# Reshaping a minibinder for a Mangrovibacterium protein

The surface that this binder covers is mostly helical, with an exposed phenylalanine and aliphatic side chains lying beside a group of acidic residues. It belongs to a putative signal transducing protein from Mangrovibacterium.

Target sequence: MEKDFVLIYRTTVPFQAEIARDLLTDNGVNCVVLNQQDSAIPSFGEMKVYVHQNDREQALNLLKNLIN

The 77-residue starting minibinder: ERYISRTMLRMILSFLRKKLRRARENRSSGRVITALANALRRLRAFMRANGDGDDDTYPISEEDITAILTDVIEALQ

Structure prediction before any mutation:
Amino acid sequence: MEKDFVLIYRTTVPFQAEIARDLLTDNGVNCVVLNQQDSAIPSFGEMKVYVHQNDREQALNLLKNLIN
Amino acid sequence: ERYISRTMLRMILSFLRKKLRRARENRSSGRVITALANALRRLRAFMRANGDGDDDTYPISEEDITAILTDVIEALQ
């Protein structure tokens, strides 16, 4: 895990995270998807998608239809 | 907020079609191919039943999408 990775997208819907990963990977953008769940609270897991800061603009453009 | 946009539904269909094509090309397991094909079938049937064409959203919730795609999400892991 590189410290130069930045958060570009997050969702509580696992399918949306898979679409984001697929779009980024298909276009040659390395990404890391983390599933964050609070251990003390029965809550939805939150999926967070990170990319290298150098890829931030490309990644945001690729995911623009997912980001609302 | 609970209803899915037409754009999101098109992205889901595009994603599923691509994954199915690649799964067949790579000779993935029958479980993966069946899950993808079933999800496409169910979403297409939903669109035929509910596609009035004029709204920017479909009357389908995130829960409905998740139910249809559960086997796909598990198979892709």
């Amino acid at each position: 895990m590189e410290k130069d990775f930045v958060l570009i997208y997050r969702t509580t819907v696992p399918f949306q995270a898979e679409i984001a990963r697929d779009l980024l990977t298909d276009n040659g953008v390395n990404c890391v998807v983390l599933n964050q769940q609070d251990s003390a609270i029965p809550s939805f897991g939150e999926m967070k998608v990170y990319v290298h800061q150098n890829d931030r603009e490309q990644a945001l453009n690729l995911l623009k239809n997912l980001i609302n | 907020e609970r209803y899915i946009s037409r754009t999101m539904l098109r992205m889901i269909l595009s994603f599923l079609r691509k994954k199915l094509r690649r799964a067949r090309e790579n000779r993935s397991s029958g479980r993966v191919i069946t899950a993808l094909a079933n999800a496409l079938r169910r979403l297409r049937a939903f669109m035929r039943a509910n596609g009035d064409g004029d709204d920017d959203t479909y009357p389908i919730s995130e829960e409905d999408i998740t139910a249809i795609l559960t086997d796909v999400i598990e198979a892709l892991q």

The binder meets the target through helices 1 and 3. Every structure here, and every gain, loss or neutral effect, is a computational estimate rather than a measurement. Each candidate is made from, and compared with, the best design so far, called the parent sequence. Swaps are always in the binder.

## 1. Met11 and Phe15

The first candidate has tryptophan in place of Met11, which rests on target Asn65 and Leu66, and lysine in place of binder Phe15, which covers target Ile19 and Asp22. Predicted binding is reduced, and the parent sequence stays. No reliable complex emerges; the bulky indole may crowd helix 1, or lysine may bring charge onto a nonpolar surface.

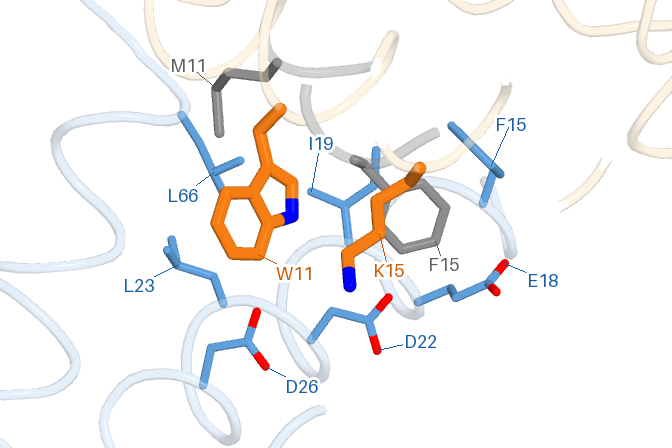
Tryptophan in place of Met11 and lysine in place of Phe15 near target Ile19, Asp22 and Leu66, with old side chains gray, new ones orange and target residues blue. Dashes in these pictures mark polar contacts in a single prediction; the text goes by what most predictions agree on, which may be fewer bonds.

## 2. Arg17 and Glu62

Glutamate goes in place of Arg17, which has no lasting target contact, and phenylalanine in place of Glu62, which grazes target Val13 and Gln16. The pair is predicted to be neutral and is not kept. The new ring on helix 3 settles against target Val13, apparently with little net effect.

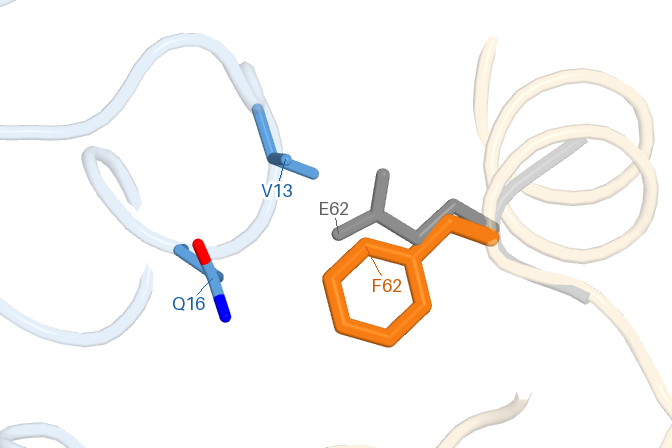
Phenylalanine in place of Glu62, beside target Val13 and Gln16.

## 3. Met11 and Glu62

Leucine stands in place of Met11, against target Asn65 and Leu66, and aspartate in place of Glu62, near target Val13 and Gln16. Predicted binding is essentially unchanged, so the parent sequence remains. Leucine preserves methionine's contacts and aspartate only brushes target Phe15, suggesting that similar chemistry serves about equally well.

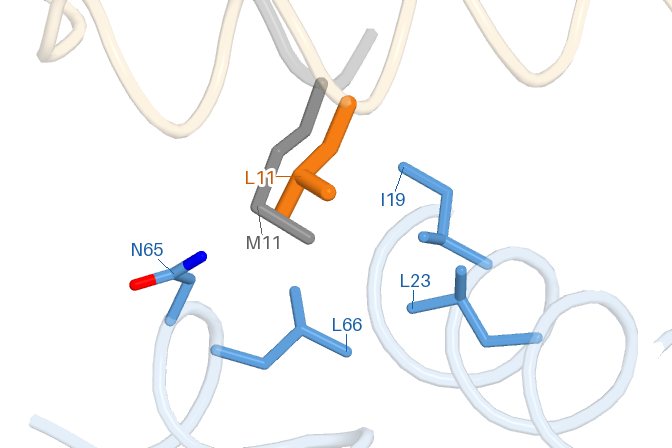
Leucine in place of Met11, among target Ile19, Leu23, Asn65 and Leu66.

## 4. Met8, Phe15, Lys19 and Leu69

Helix 1 takes leucine in place of Met8, asparagine in place of Phe15 and arginine in place of Lys19; between them, the old residues touch target Gln16, Ile19, Asp22 and Leu66. Helix 3 takes isoleucine in place of Leu69, which contacts target Phe15. The candidate is less likely to bind, by the model, and is dropped. Its placement is uncertain, but exchanging an aromatic ring for a small amide plausibly costs packing.

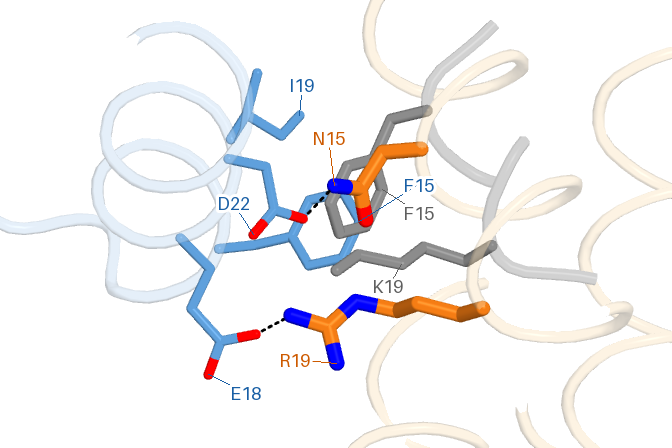
Asparagine in place of Phe15 and arginine in place of Lys19, near target Ile19 and Asp22.

## 5. Met8, Lys18, Arg22 and Leu69

Binder Lys18 forms salt bridges with target Asp22 and Asp26, and binder Arg22 with the latter. Arginine in place of Lys18 and phenylalanine in place of Arg22 accompany leucine in place of Met8 and alanine in place of Leu69, both packing positions. The result is a predicted loss, and nothing is kept. The model finds no dependable arrangement, perhaps because phenylalanine cannot form a salt bridge and alanine has little reach.

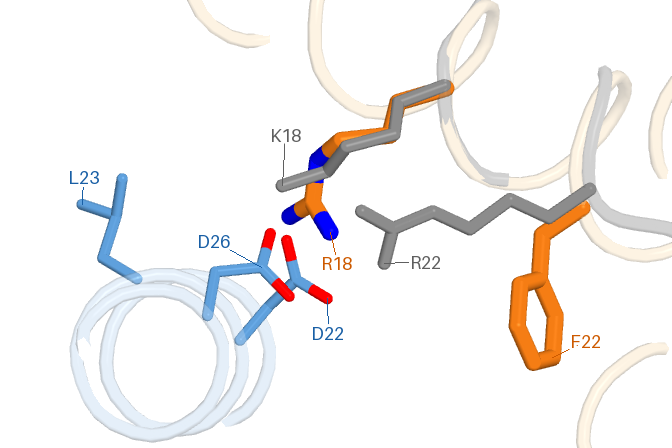
Arginine in place of Lys18 and phenylalanine in place of Arg22, overlaid on the parent's pose near target Asp22, Leu23 and Asp26.

## 6. Arg22 and Leu69

Tryptophan comes in place of Arg22, the partner of target Asp26, and valine in place of Leu69, which leans on target Phe15. Predicted to be deleterious, the pair is discarded. The complex is poorly defined; the missing charge or the shorter aliphatic chain could be responsible.

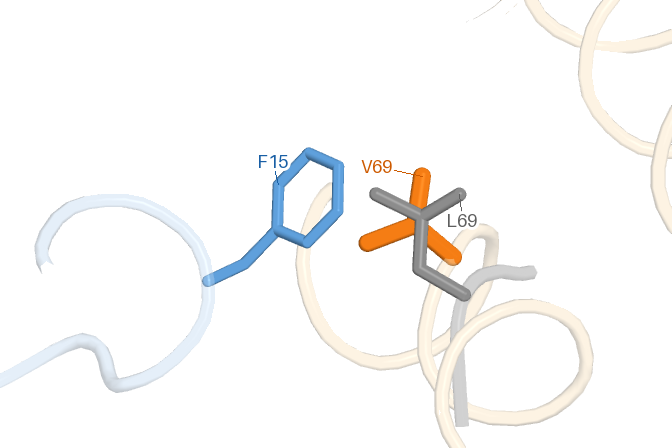
Valine in place of Leu69, beside target Phe15.

## 7. Lys18, Arg22, Leu69 and Ile73

Opposite the target aspartates are arginine in place of Lys18 and lysine in place of Arg22. Against target Phe15 are asparagine in place of Leu69 and phenylalanine in place of Ile73. Predicted binding is reduced, leaving the parent sequence standing. No trustworthy pose results, and since the charges are conserved, disturbed packing on helix 3 is a reasonable suspect.

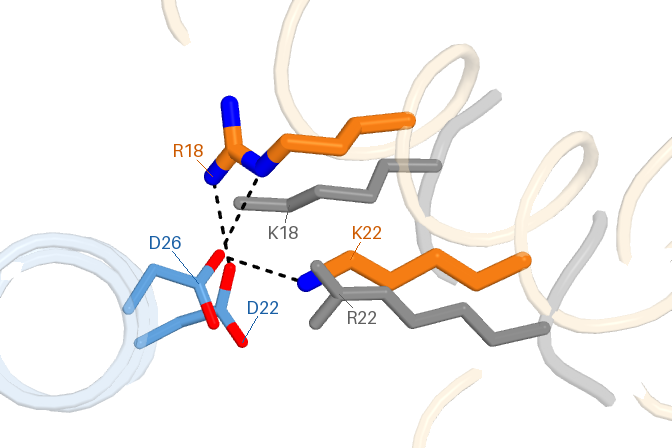
Arginine in place of Lys18 and lysine in place of Arg22, opposite target Asp22 and Asp26.

## 8. Phe15 and Lys19

This candidate carries leucine in place of binder Phe15, over target Ile19 and Asp22, and arginine in place of Lys19, which pairs with that aspartate. A predicted loss rules it out. The new contacts cannot be assigned, though leucine's smaller surface or arginine's broader tip may fit less well.

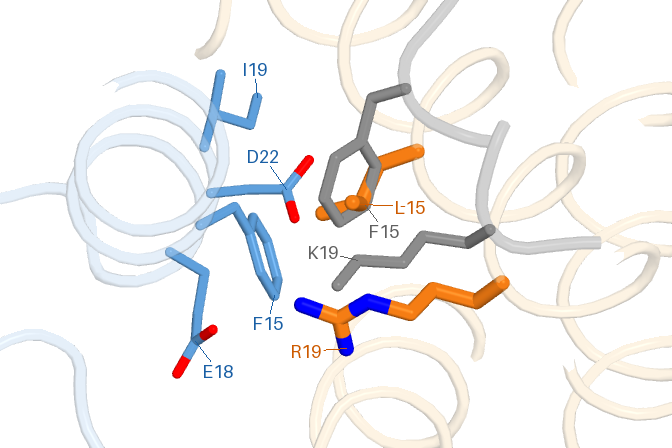
Leucine in place of Phe15 and arginine in place of Lys19, near target Glu18, Ile19 and Asp22.

## 9. Met11 and Lys19

Glycine in place of Met11, which lies on target Asn65 and Leu66, joins arginine in place of Lys19, the partner of target Asp22. The model makes this candidate less likely to bind, and it is set aside. It has no settled pose. Glycine removes a packing side chain and may loosen the helix, although arginine could share the blame.

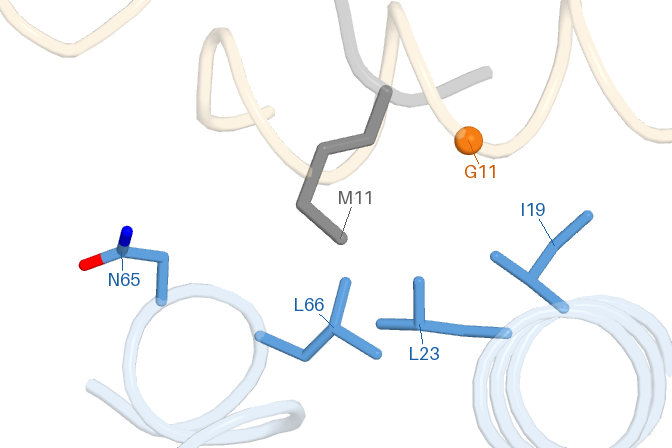
Glycine in place of Met11, near target Asn65 and Leu66.

## 10. Glu62 and Leu69

Helix 3 receives leucine in place of Glu62, which skims target Val13 and Gln16, and methionine in place of Leu69, on target Phe15. Predicted binding is improved, and this becomes the parent sequence. Binder Leu62 now lies against target Val13 and Phe15, while Met69 keeps contact with that ring. Better nonpolar coverage is the likely reason, but neither swap is tested alone.

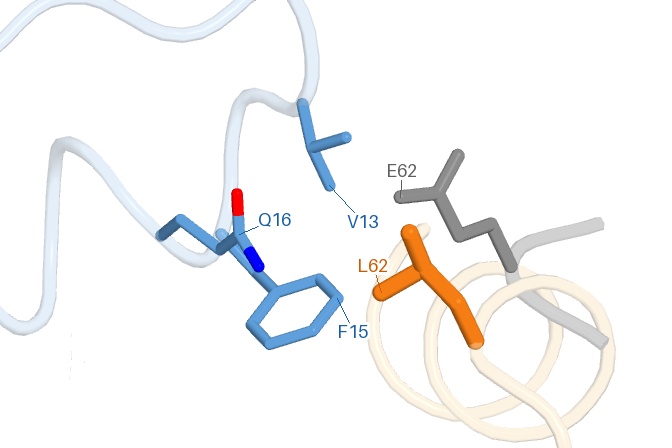
Leucine in place of Glu62, beside target Val13, Phe15 and Gln16.

## 11. Thr7, Met11, Leu62 and Ile73

Proline goes in place of Thr7 and leucine in place of Met11, which touch target Asn65 and Leu66 respectively. Phenylalanine goes in place of Leu62, on target Val13 and Phe15, and leucine in place of Ile73, on target Phe15 and Glu18. The set is predicted to be beneficial and is carried forward. Binder Pro7 holds target Asn65 and binder Phe62 retains only target Val13, while Leu11 adds target Asn65 and Leu73 adds target Pro14. The leucines' wider packing may help, and proline may be tolerated this early in the helix.

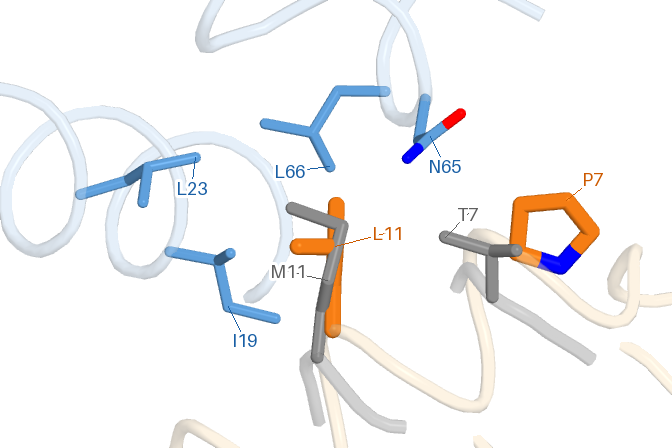
Leucine in place of Met11 and proline in place of Thr7, near target Asn65 and Leu66.

## 12. Met8 and Leu73

Asparagine sits in place of Met8, which contacts target Gln16 and Leu66, and tyrosine in place of Leu73, which spans target Pro14, Phe15 and Glu18. This brings a predicted loss, so neither stays. Asparagine keeps only target Leu66, tyrosine merely grazes target Glu18, and binder Lys18 stops packing against target Asp26. Both sites appear to prefer flexible nonpolar chains.

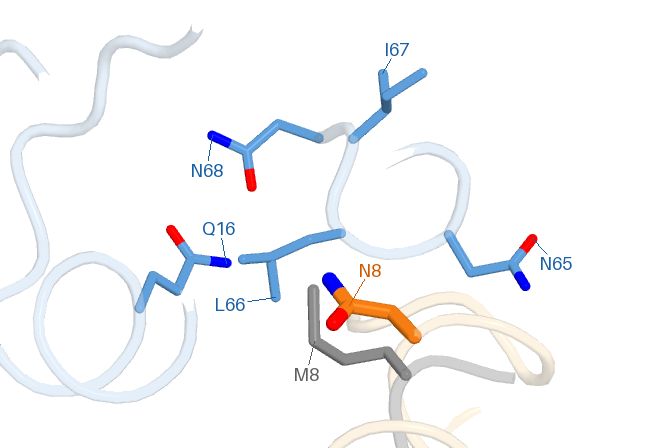
Asparagine in place of Met8, near target Gln16 and Leu66.

## 13. Ile65 and Thr70

Valine comes in place of Ile65, which touches target Phe15, and aspartate in place of Thr70, which has no regular target partner. The candidate is more likely to bind, by the model, and becomes the parent sequence. Valine stays on the ring, aspartate brushes target Pro14, and binder Ile12 loses target Ile19. These contacts do not explain the gain.

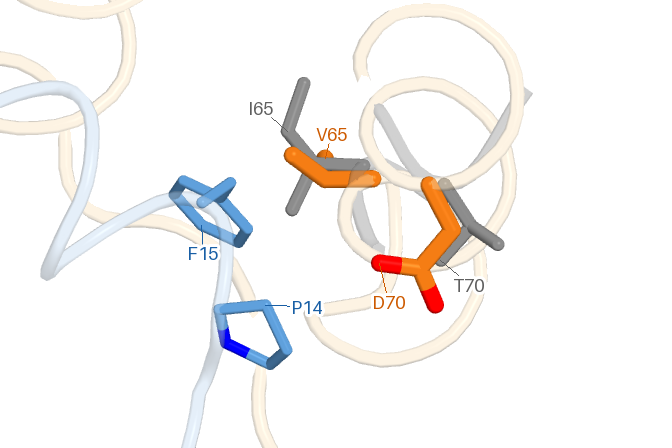
Valine in place of Ile65 and aspartate in place of Thr70, beside target Pro14 and Phe15.

## 14. Asp70 and Leu73

Asparagine in place of Asp70, at the edge of target Pro14, accompanies glycine in place of Leu73, which covers target Pro14, Phe15 and Glu18. Predicted binding is greatly reduced, and both are rejected. Neither new residue holds a contact; binder Leu11 also loses target Asn65, and binder Lys19 its salt bridge. Removing the leucine may unsettle the whole interface.

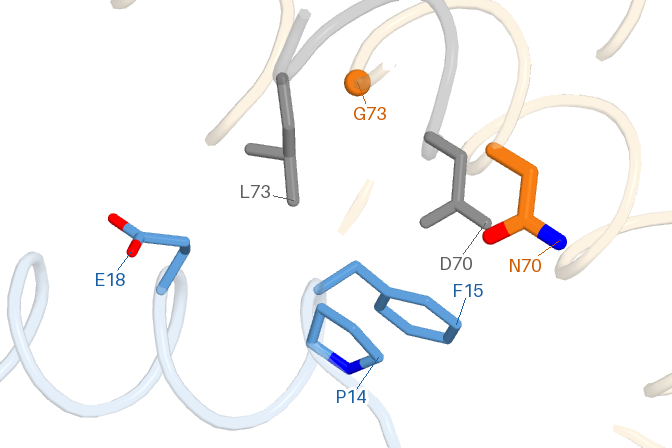
Glycine in place of Leu73 and asparagine in place of Asp70, near target Pro14, Phe15 and Glu18.

## 15. Pro7 and Phe15

Helix 1 takes asparagine in place of Pro7, on target Asn65, and leucine in place of binder Phe15, across target Glu18, Ile19 and Asp22. The swaps are predicted to be deleterious and are dropped. Asparagine scarcely reaches target Asn65, and the new leucine misses target Ile19. Binder Leu11 leaves target Asn65 and Leu66 for that isoleucine, suggesting a rearrangement that a new salt bridge from binder Lys19 to target Glu18 does not offset.

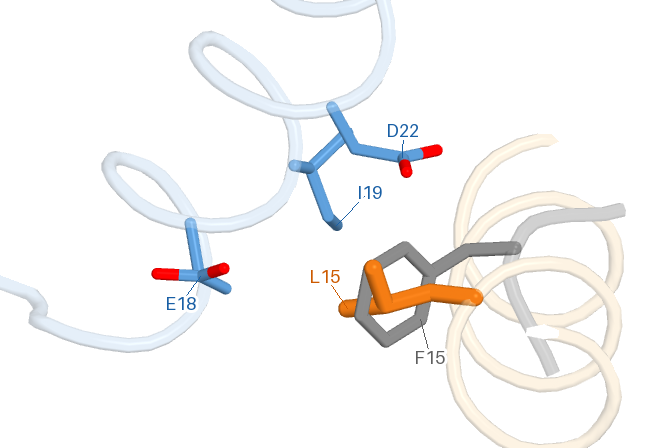
Leucine in place of Phe15, beside target Glu18, Ile19 and Asp22.

## 16. Met8, Phe15, Asp70 and Leu73

Lysine goes in place of Met8, on target Leu66, and methionine in place of binder Phe15, centred on target Ile19. Glutamate in place of Asp70 and tyrosine in place of Leu73 alter the neighbours of target Pro14. A large predicted loss leaves the parent sequence intact. With no credible pose, possible causes include charge at a nonpolar site, the lost ring and tyrosine's bulk.

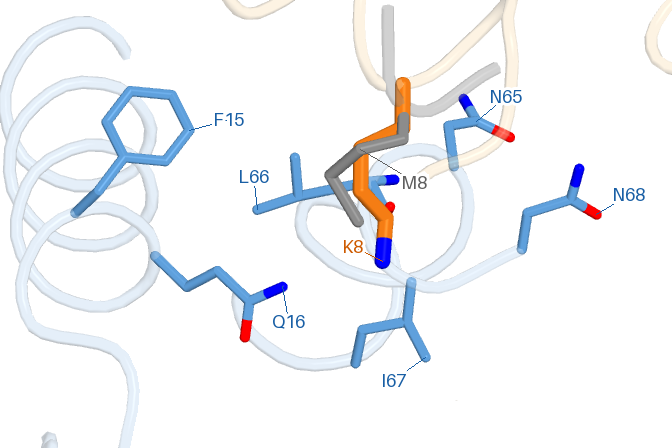
Lysine in place of Met8, near target Phe15, Gln16 and Leu66.

## 17. Ile12 and Gly51

Valine stands in place of Ile12, which touches target Phe15, and alanine in place of Gly51, which makes no consistent target contact from helix 2. The outcome is a predicted gain, and both are kept. Valine remains on target Phe15, which binder Met8 now also reaches, while alanine stays out of contact. The smaller valine may make room for methionine, or alanine may steady its helix.

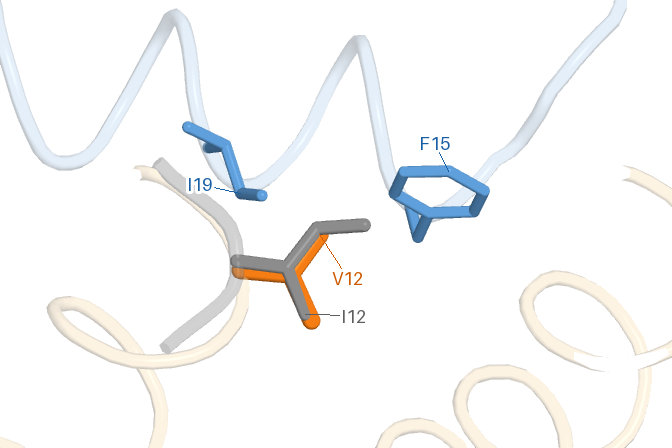
Valine in place of Ile12, beside target Phe15 and Ile19.

## What the target asks of a binder

Candidate 17 is the best overall, with a confidently modelled interface and predicted binding greatly improved over the start.

Its sequence: ERYISRPMLRLVLSFLRKKLRRARENRSSGRVITALANALRRLRAFMRANADGDDDTYPISFEDVTAIMDDVLEALQ

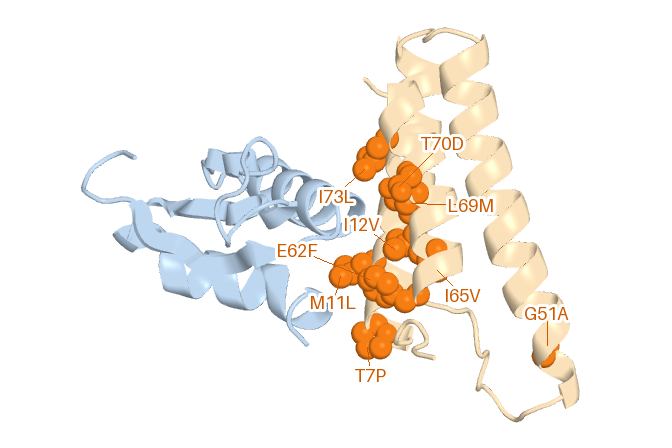
The final complex, with the target pale blue, the binder pale orange and side chains that differ from the start as orange spheres.

The predictions favor a nonpolar enclosure around target Phe15, built from binder Met8, Val12, Phe62, Val65, Met69 and Leu73. Along helix 1, they favor Pro7 and Leu11 by target Asn65 and Leu66, phenylalanine at position 15 over target Ile19, and positive Lys18, Lys19 and Arg22 opposite target Asp22 and Asp26.

Because swaps come in groups, individual preferences remain inferences. In the binder, the predictions discourage glycine at 11 or 73, larger aromatic side chains at those positions, polar or charged residues at 8, small or polar residues at 69, and giving up the ring at 15 or the charge at 22.